The binder covers a helical patch on a bacterial HpcH/HpaI aldolase/citrate lyase domain-containing protein, where a row of acidic side chains borders a nonpolar area edged with lysines. All structures and outcomes here come from computational predictions assessed at the interface, rather than from measurements.

Target sequence: MHKLKEVLAGGQTAYGIFSALKDPAVIEILGYVGYDYVVIDLEHTALDLQMMEHMIRAAQIANISSIVRTPQDDYGTILRAVESGADAVMIPHLVSKQQGEKIVGMAKYQPIGHRGIDGSTRVARYGGVLITEHMKQENERVLVIGMIEDVEAVENIDEIITVQGLDLLFIGPSDLAGSFGLPGQVTHPKVRQAIQVVMDKSNKAGIKVGIPAFRPSELKEVIGMGASFVTTPAVDASHLTQSLKAHLESVKNM

Starting minibinder, 63 residues: SDFGAEDPEAYALYKEVVRELKKEYGQKAIIAAFFFKEWARENGLKLSDFSREELVEKLKEFL

A model of the two together, with the target as the first chain:
Amino acid sequence: MHKLKEVLAGGQTAYGIFSALKDPAVIEILGYVGYDYVVIDLEHTALDLQMMEHMIRAAQIANISSIVRTPQDDYGTILRAVESGADAVMIPHLVSKQQGEKIVGMAKYQPIGHRGIDGSTRVARYGGVLITEHMKQENERVLVIGMIEDVEAVENIDEIITVQGLDLLFIGPSDLAGSFGLPGQVTHPKVRQAIQVVMDKSNKAGIKVGIPAFRPSELKEVIGMGASFVTTPAVDASHLTQSLKAHLESVKNM
Amino acid sequence: SDFGAEDPEAYALYKEVVRELKKEYGQKAIIAAFFFKEWARENGLKLSDFSREELVEKLKEFL
Repeated sequence: MHKLKEVLAGGQTAYGIFSALKDPAVIEILGYVGYDYVVIDLEHTALDLQMMEHMIRAAQIANISSIVRTPQDDYGTILRAVESGADAVMIPHLVSKQQGEKIVGMAKYQPIGHRGIDGSTRVARYGGVLITEHMKQENERVLVIGMIEDVEAVENIDEIITVQGLDLLFIGPSDLAGSFGLPGQVTHPKVRQAIQVVMDKSNKAGIKVGIPAFRPSELKEVIGMGASFVTTPAVDASHLTQSLKAHLESVKNM
Repeated sequence: SDFGAEDPEAYALYKEVVRELKKEYGQKAIIAAFFFKEWARENGLKLSDFSREELVEKLKEFL
């Protein structure tokens, strides 16, 4: 059982971060620091699949769960991610039940989905596993995470939470606010109301929900709303930039 | 709220109306639909309490 799944099964809050840096060393650092999971981002980066696989290796070495965020509407990348050993896939802009069924179908083996069977892949230890046992273990290991970041998704939430094999939801507040015509206004009452609806309905259906949280007060707030996992800070690259900038300014000032 | 789960026929009518309004008003119709459902829930109303014409009229109030 990988770290993210273990923490969530224990009823604890899981802590993660998005990685926009394209280096396995960053993944190792995040694991050694004590993060439970990292999101390897293919949606907004030029990360190639070979480097993705090395970053997944690094996550396994450092005992941190790997989530791969695929590009929008690129479901072929789901298969490559799980075959490389990713513990979860995160699908941006999940807006319908039909879309959810399609992504589960790609990520999970029968009877849950119809993921293609190939015993020569890295996750199948290059042919070193009994395929029927591998398929059962993969259906338990792999988490399918849908991002809720559009008002259409919120309107369809009653249908989305019925998708068999959909394991988790993750709320994207920035894009959600934008979809309400309120860009940059993630704390607007209309946006917070939508977030609370998703939290309540998804948790009642047994689907745990994640969301970004940057400050301790924000963390307490989102946990109180029903969040079970968070990203903090939002992105490794931005945090590195801010940290180095602050340090350089500090040593230059008197 | 079990909005839609309790009355599949009323839910289907609601979704049809929202789909038709989306053709004219785009994303504004989806935003309106969300707030209509929250308003109805807050006031103890169900989808089955509305005729097609009442749904159209009320949804337009949230545009």

Binder helix 1 faces target E152, E155, N156 and E159, while helix 2 lies across target V151, V154 and F180. Each candidate is made from, and compared with, the parent sequence, meaning the best design so far.

Problem: What does A5I+K22R do to the starting binder?

Solution: Computed binding goes up, and both mutations carry forward. Loop residue A5 has no steady target contact, whereas I5 grazes target D158, E159 and T162. In helix 1, R22 keeps the salt bridge that K22 makes with target E152, and elsewhere binder K37 gains one with target D158. Added surface contact and charge pairing may both help, but neither mutation is tested alone.

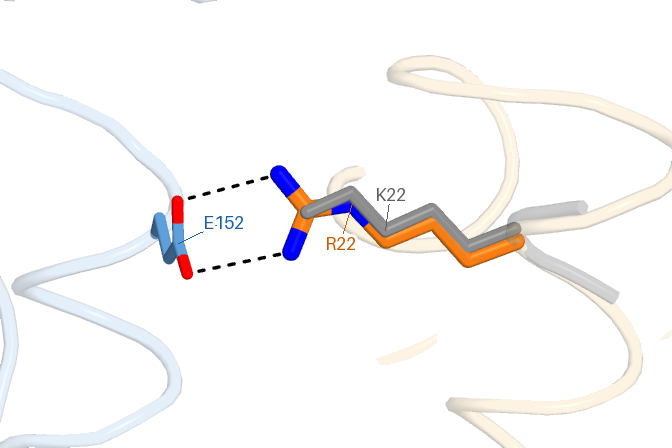
K22R beside target E152, with the old side chain in gray, the new one in orange and target residues in blue. Only one of the repeated predictions is pictured each time, with dashes for its possible hydrogen bonds; only those that persist from model to model count as bonds in the text.

Problem: How does V18I+A29I, one mutation in each of helices 1 and 2, compare?

Solution: Predicted affinity falls. Neither position touches the target steadily, before or after, yet binder K15 loses a salt bridge that it makes with target E155 in the parent sequence. The extra bulk may shift the helices, an indirect effect that the contacts cannot confirm.

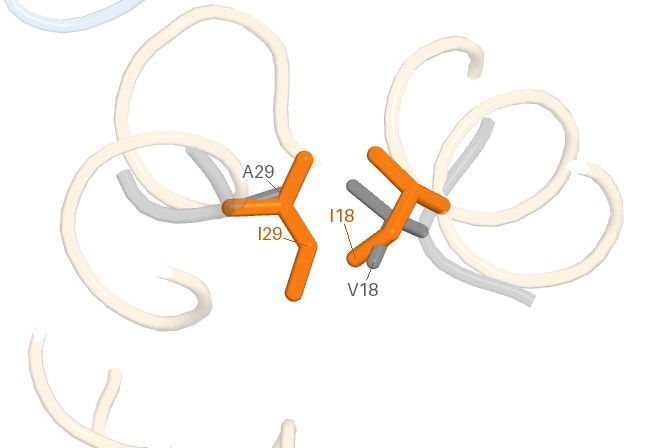
V18I+A29I, with no target residue near enough to be drawn.

Problem: What happens with K15R+E38R?

Solution: The candidate underperforms badly in silico, with no reliable placement on the target. In the parent sequence, K15 pairs with target E155 and hydrogen bonds to N156, while E38 in helix 2 hydrogen bonds to target Q193. Arginine preserves the charge at 15 but alters its geometry, and reverses the charge at 38. Either could be responsible.

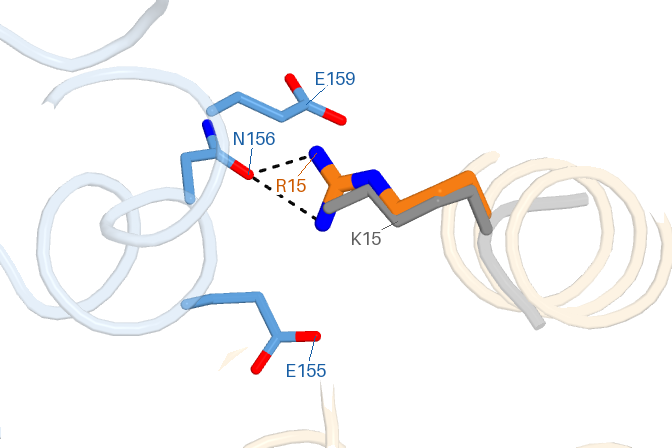
K15R with target E155, N156 and E159.

Problem: Where does V18I+I31A leave the design?

Solution: Computed binding drops steeply, and the binder's position becomes uncertain. V18 has no steady target contact, but I31 in helix 2 rests against target V151 and F180. Alanine probably leaves that hydrophobic site underfilled, although V18I may contribute.

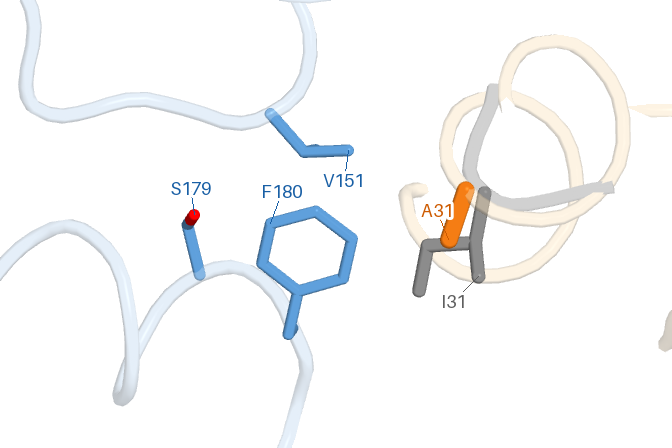
I31A with target V151, S179 and F180.

Problem: What is the effect of I5Y+Q27E?

Solution: Predicted affinity goes down. Y5 lies against target T162 but gives up the light contacts of I5 with D158 and E159. In helix 2, E27 still touches target V151 but lacks the hydrogen bond from Q27 to the S179 backbone, plausibly because a carboxylate cannot donate one as an amide can. The bridge from binder K37 to target D158 also disappears.

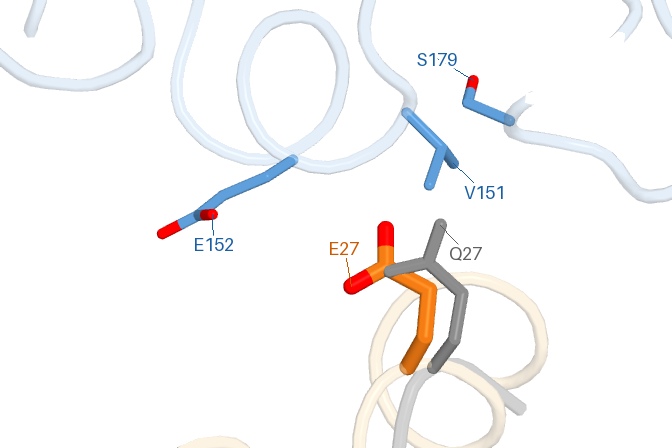
Q27E with target V151, E152 and S179.

Problem: How does the binder fare with K15N+K37A?

Solution: It underperforms by a wide margin in silico, and its docking cannot be trusted. In the parent sequence, both lysines form salt bridges with target E155. K15 also reaches N156, while K37 in helix 2 binds D158 and the E155 backbone. Removing both positive charges likely leaves this acidic stretch poorly complemented.

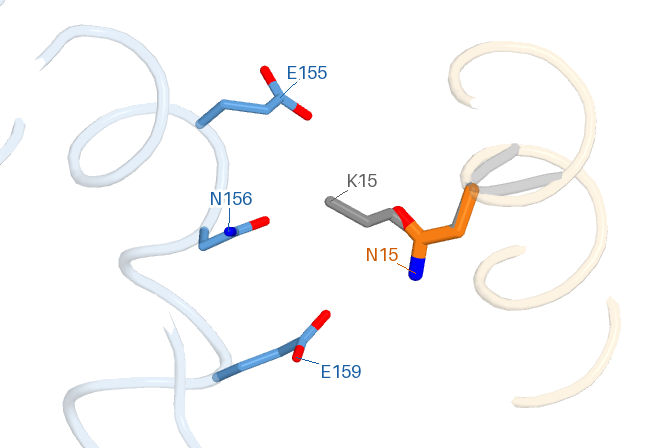
K15N, laid onto the parent sequence's pose, with target E155, N156 and E159.

Problem: What follows from A33K+E42N, both in helix 2?

Solution: Predicted affinity falls sharply, with no dependable model of the complex. In the parent sequence, A33 only brushes target E155, and E42 only brushes Q193. Lysine beside a glutamate looks attractive, but there may be too little room for it. Such light contacts do not explain so large a loss.

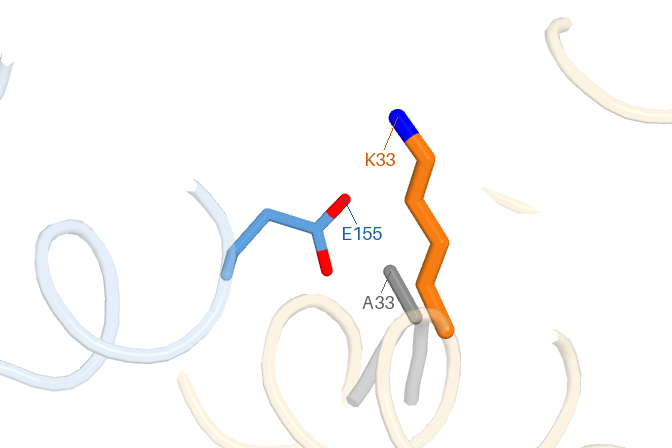
A33K beside target E155.

Problem: How does R22E+I31K compare with the parent sequence?

Solution: Computed binding goes far down, and no convincing arrangement emerges. Glutamate replaces the arginine that pairs with target E152, inviting repulsion. Lysine brings a charge to the nonpolar site that I31 fills against target V151 and F180. Both are plausible causes, and their effects cannot be separated.

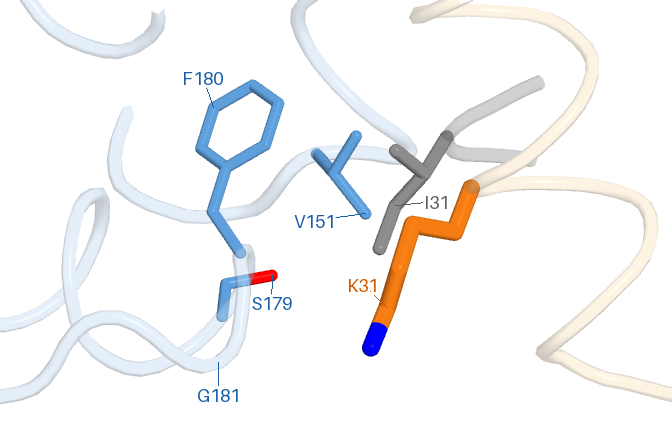
I31K with target V151, S179, F180 and G181.

Problem: What does R41E+L47A do?

Solution: This candidate outperforms in silico and becomes the parent sequence. R41 in helix 2 has no steady target contact, whereas E41 forms a salt bridge with target K201, despite sitting near the like charge of D158. Loop position 47 makes no steady contact in either form. Elsewhere, binder F34 gains contact with target E155 and F35 with Q193, while I30 loses E155 and E38 loses its hydrogen bond to Q193. The new bridge may help, though L47A could act indirectly.

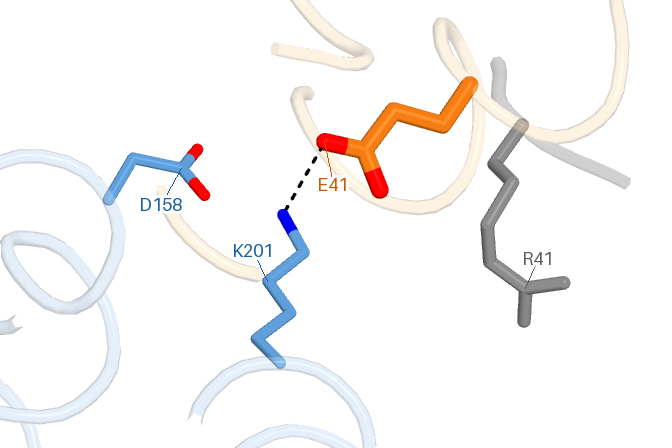
R41E with target D158 and K201.

Problem: What comes of I31A+F34V in helix 2?

Solution: Predicted affinity falls. A31 keeps target F180 but loses V151, as does binder Q27. V34 keeps target V154 and E155 but cannot reach F180, A194 and V197 as F34 does. Binder I30 regains E155 and E38 regains Q193, but this apparently does not offset shrinking two neighboring hydrophobic side chains.

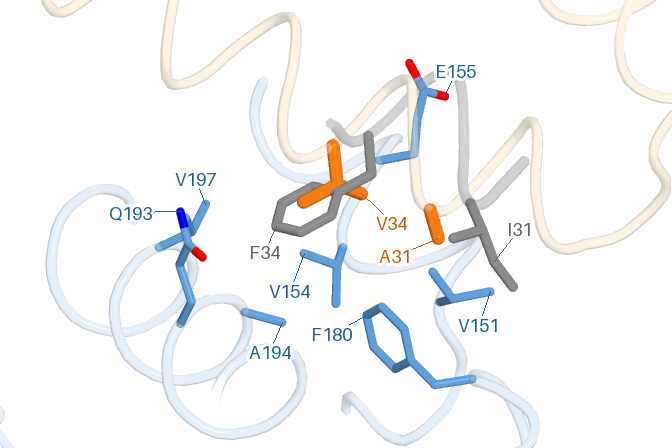
I31A+F34V with target V151, V154, E155, F180, Q193, A194 and V197.

Problem: What is the result of A33R+E38Y?

Solution: Computed binding goes down steeply, leaving the binder without a credible position. In the parent sequence, A33 sits against target E155 and E38 against V197. Both replacements are larger and may crowd helix 2. As with A33K, a long basic residue at 33 accompanies a large loss, but each comes with a second mutation.

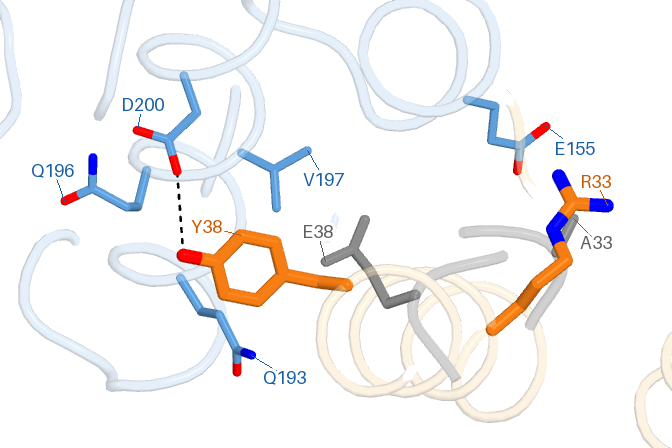
A33R+E38Y with target E155, Q193, Q196, V197 and D200.

Problem: How does F34L+F35R perform?

Solution: It falls far behind in silico, and the modelled complex is unreliable. In the parent sequence, F34 covers target V154, E155, F180, A194 and V197, while F35 lies against F180, K190 and Q193. Leucine stays hydrophobic, but arginine at 35 removes an aromatic partner for F180 and puts positive charge near K190. That makes F35R a likely culprit, without clearing F34L.

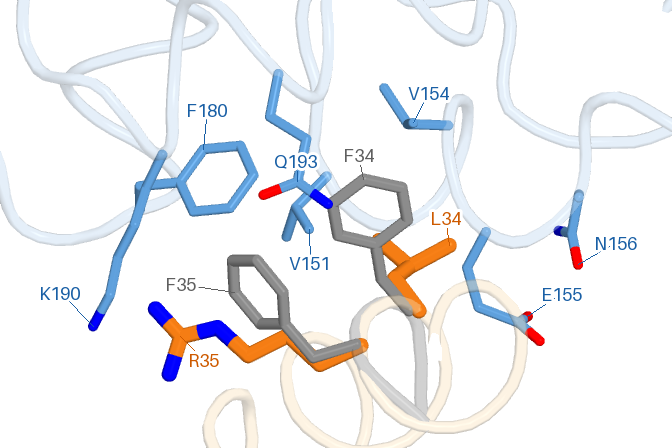
F34L+F35R, laid onto the parent sequence's pose, with target V151, V154, E155, F180, K190 and Q193.

Problem: What changes with I5L+F34N?

Solution: Predicted affinity drops sharply, and the binder cannot be placed with confidence. I5, which now rests against target D158 and E159, changes only in shape. Asparagine at 34, however, puts a polar amide where phenylalanine covers target V154, F180 and V197. That mismatch is the likelier cause.

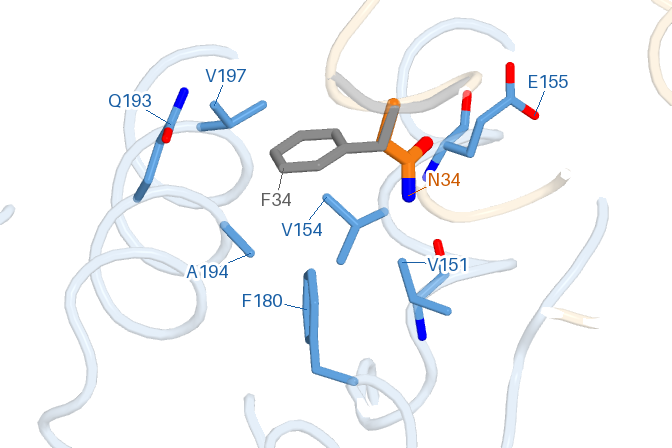
F34N, laid onto the parent sequence's pose, with target V154, F180, A194 and V197.

Problem: How does F34V+E38L affect the design?

Solution: Predicted affinity rises, and both mutations carry forward. V34 again keeps only target V154 and E155. L38 lies against target Q193, whereas E38 touches V197, and binder I30 regains E155. The earlier F34V candidate comes from the same parent sequence, so the difference lies in keeping I31, adding L38, or both. Valine at 34 seems to work when its neighbors supply enough hydrophobic bulk.

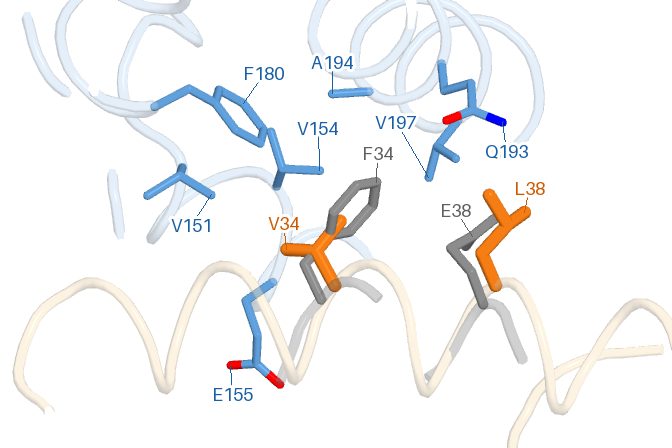
F34V+E38L with target V154, E155, F180, Q193, A194 and V197.

Problem: What happens with Y11R+I31V?

Solution: Computed binding goes far down. In helix 1, R11 still touches target E159 and trades the hydrogen bond of Y11 for a salt bridge. V31 still meets target V151 and F180. However, binder I5 loses E159, and K15 loses its bridge to E155. Arginine may disturb that network and valine may fill its site less well, but the contacts only partly explain the size of the drop.

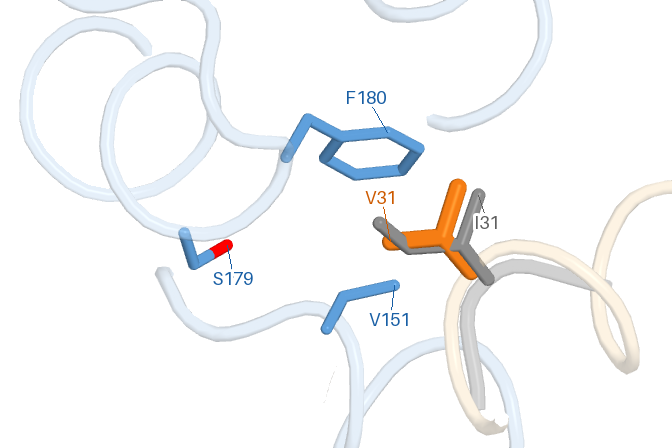
I31V with target V151, S179 and F180.

The best design overall carries A5I+K22R+F34V+E38L+R41E+L47A. It far outperforms the starting binder in silico, and its interface is predicted with confidence.

Final sequence: SDFGIEDPEAYALYKEVVRELRKEYGQKAIIAAVFFKLWAEENGLKASDFSREELVEKLKEFL

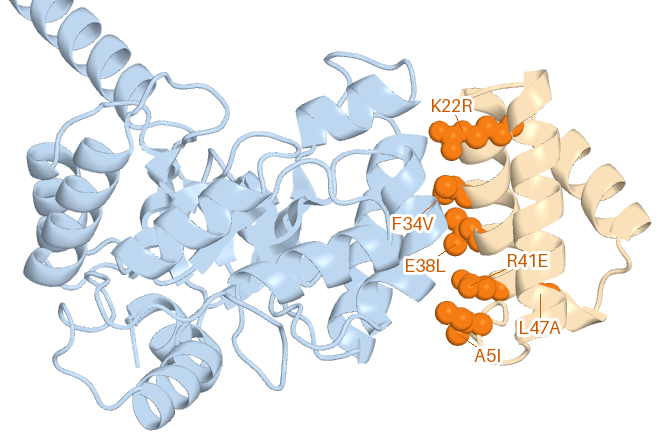
The final complex, with the target in pale blue, the binder in pale orange and side chains that differ from the start as orange spheres.

The predictions favor a hydrophobic face on binder helix 2, bordered by matching charges. I30 and I31 cover target V151, and I31 and F35 cover F180. Position 34 suits a nonpolar residue against target V154, with valine favored when paired with L38 against Q193.

Along the target's acidic row, the predictions favor positive side chains: binder R22 for E152, K15 for E155 and E159, and K37 for E155 and D158. Binder Y11, Y14 and Q27 supply hydrogen bonds to target E159, E155 and the S179 backbone, respectively. At the edges, binder I5 rests against target E159, and E41 pairs with K201.

The predictions argue against shrinking or charging binder position 31, making 34 polar, placing long basic residues at 33 or 35, using arginine or tyrosine at 38, and removing the positive charges facing the acidic row. Because every candidate changes two residues, these preferences remain inferences from pairs of mutations.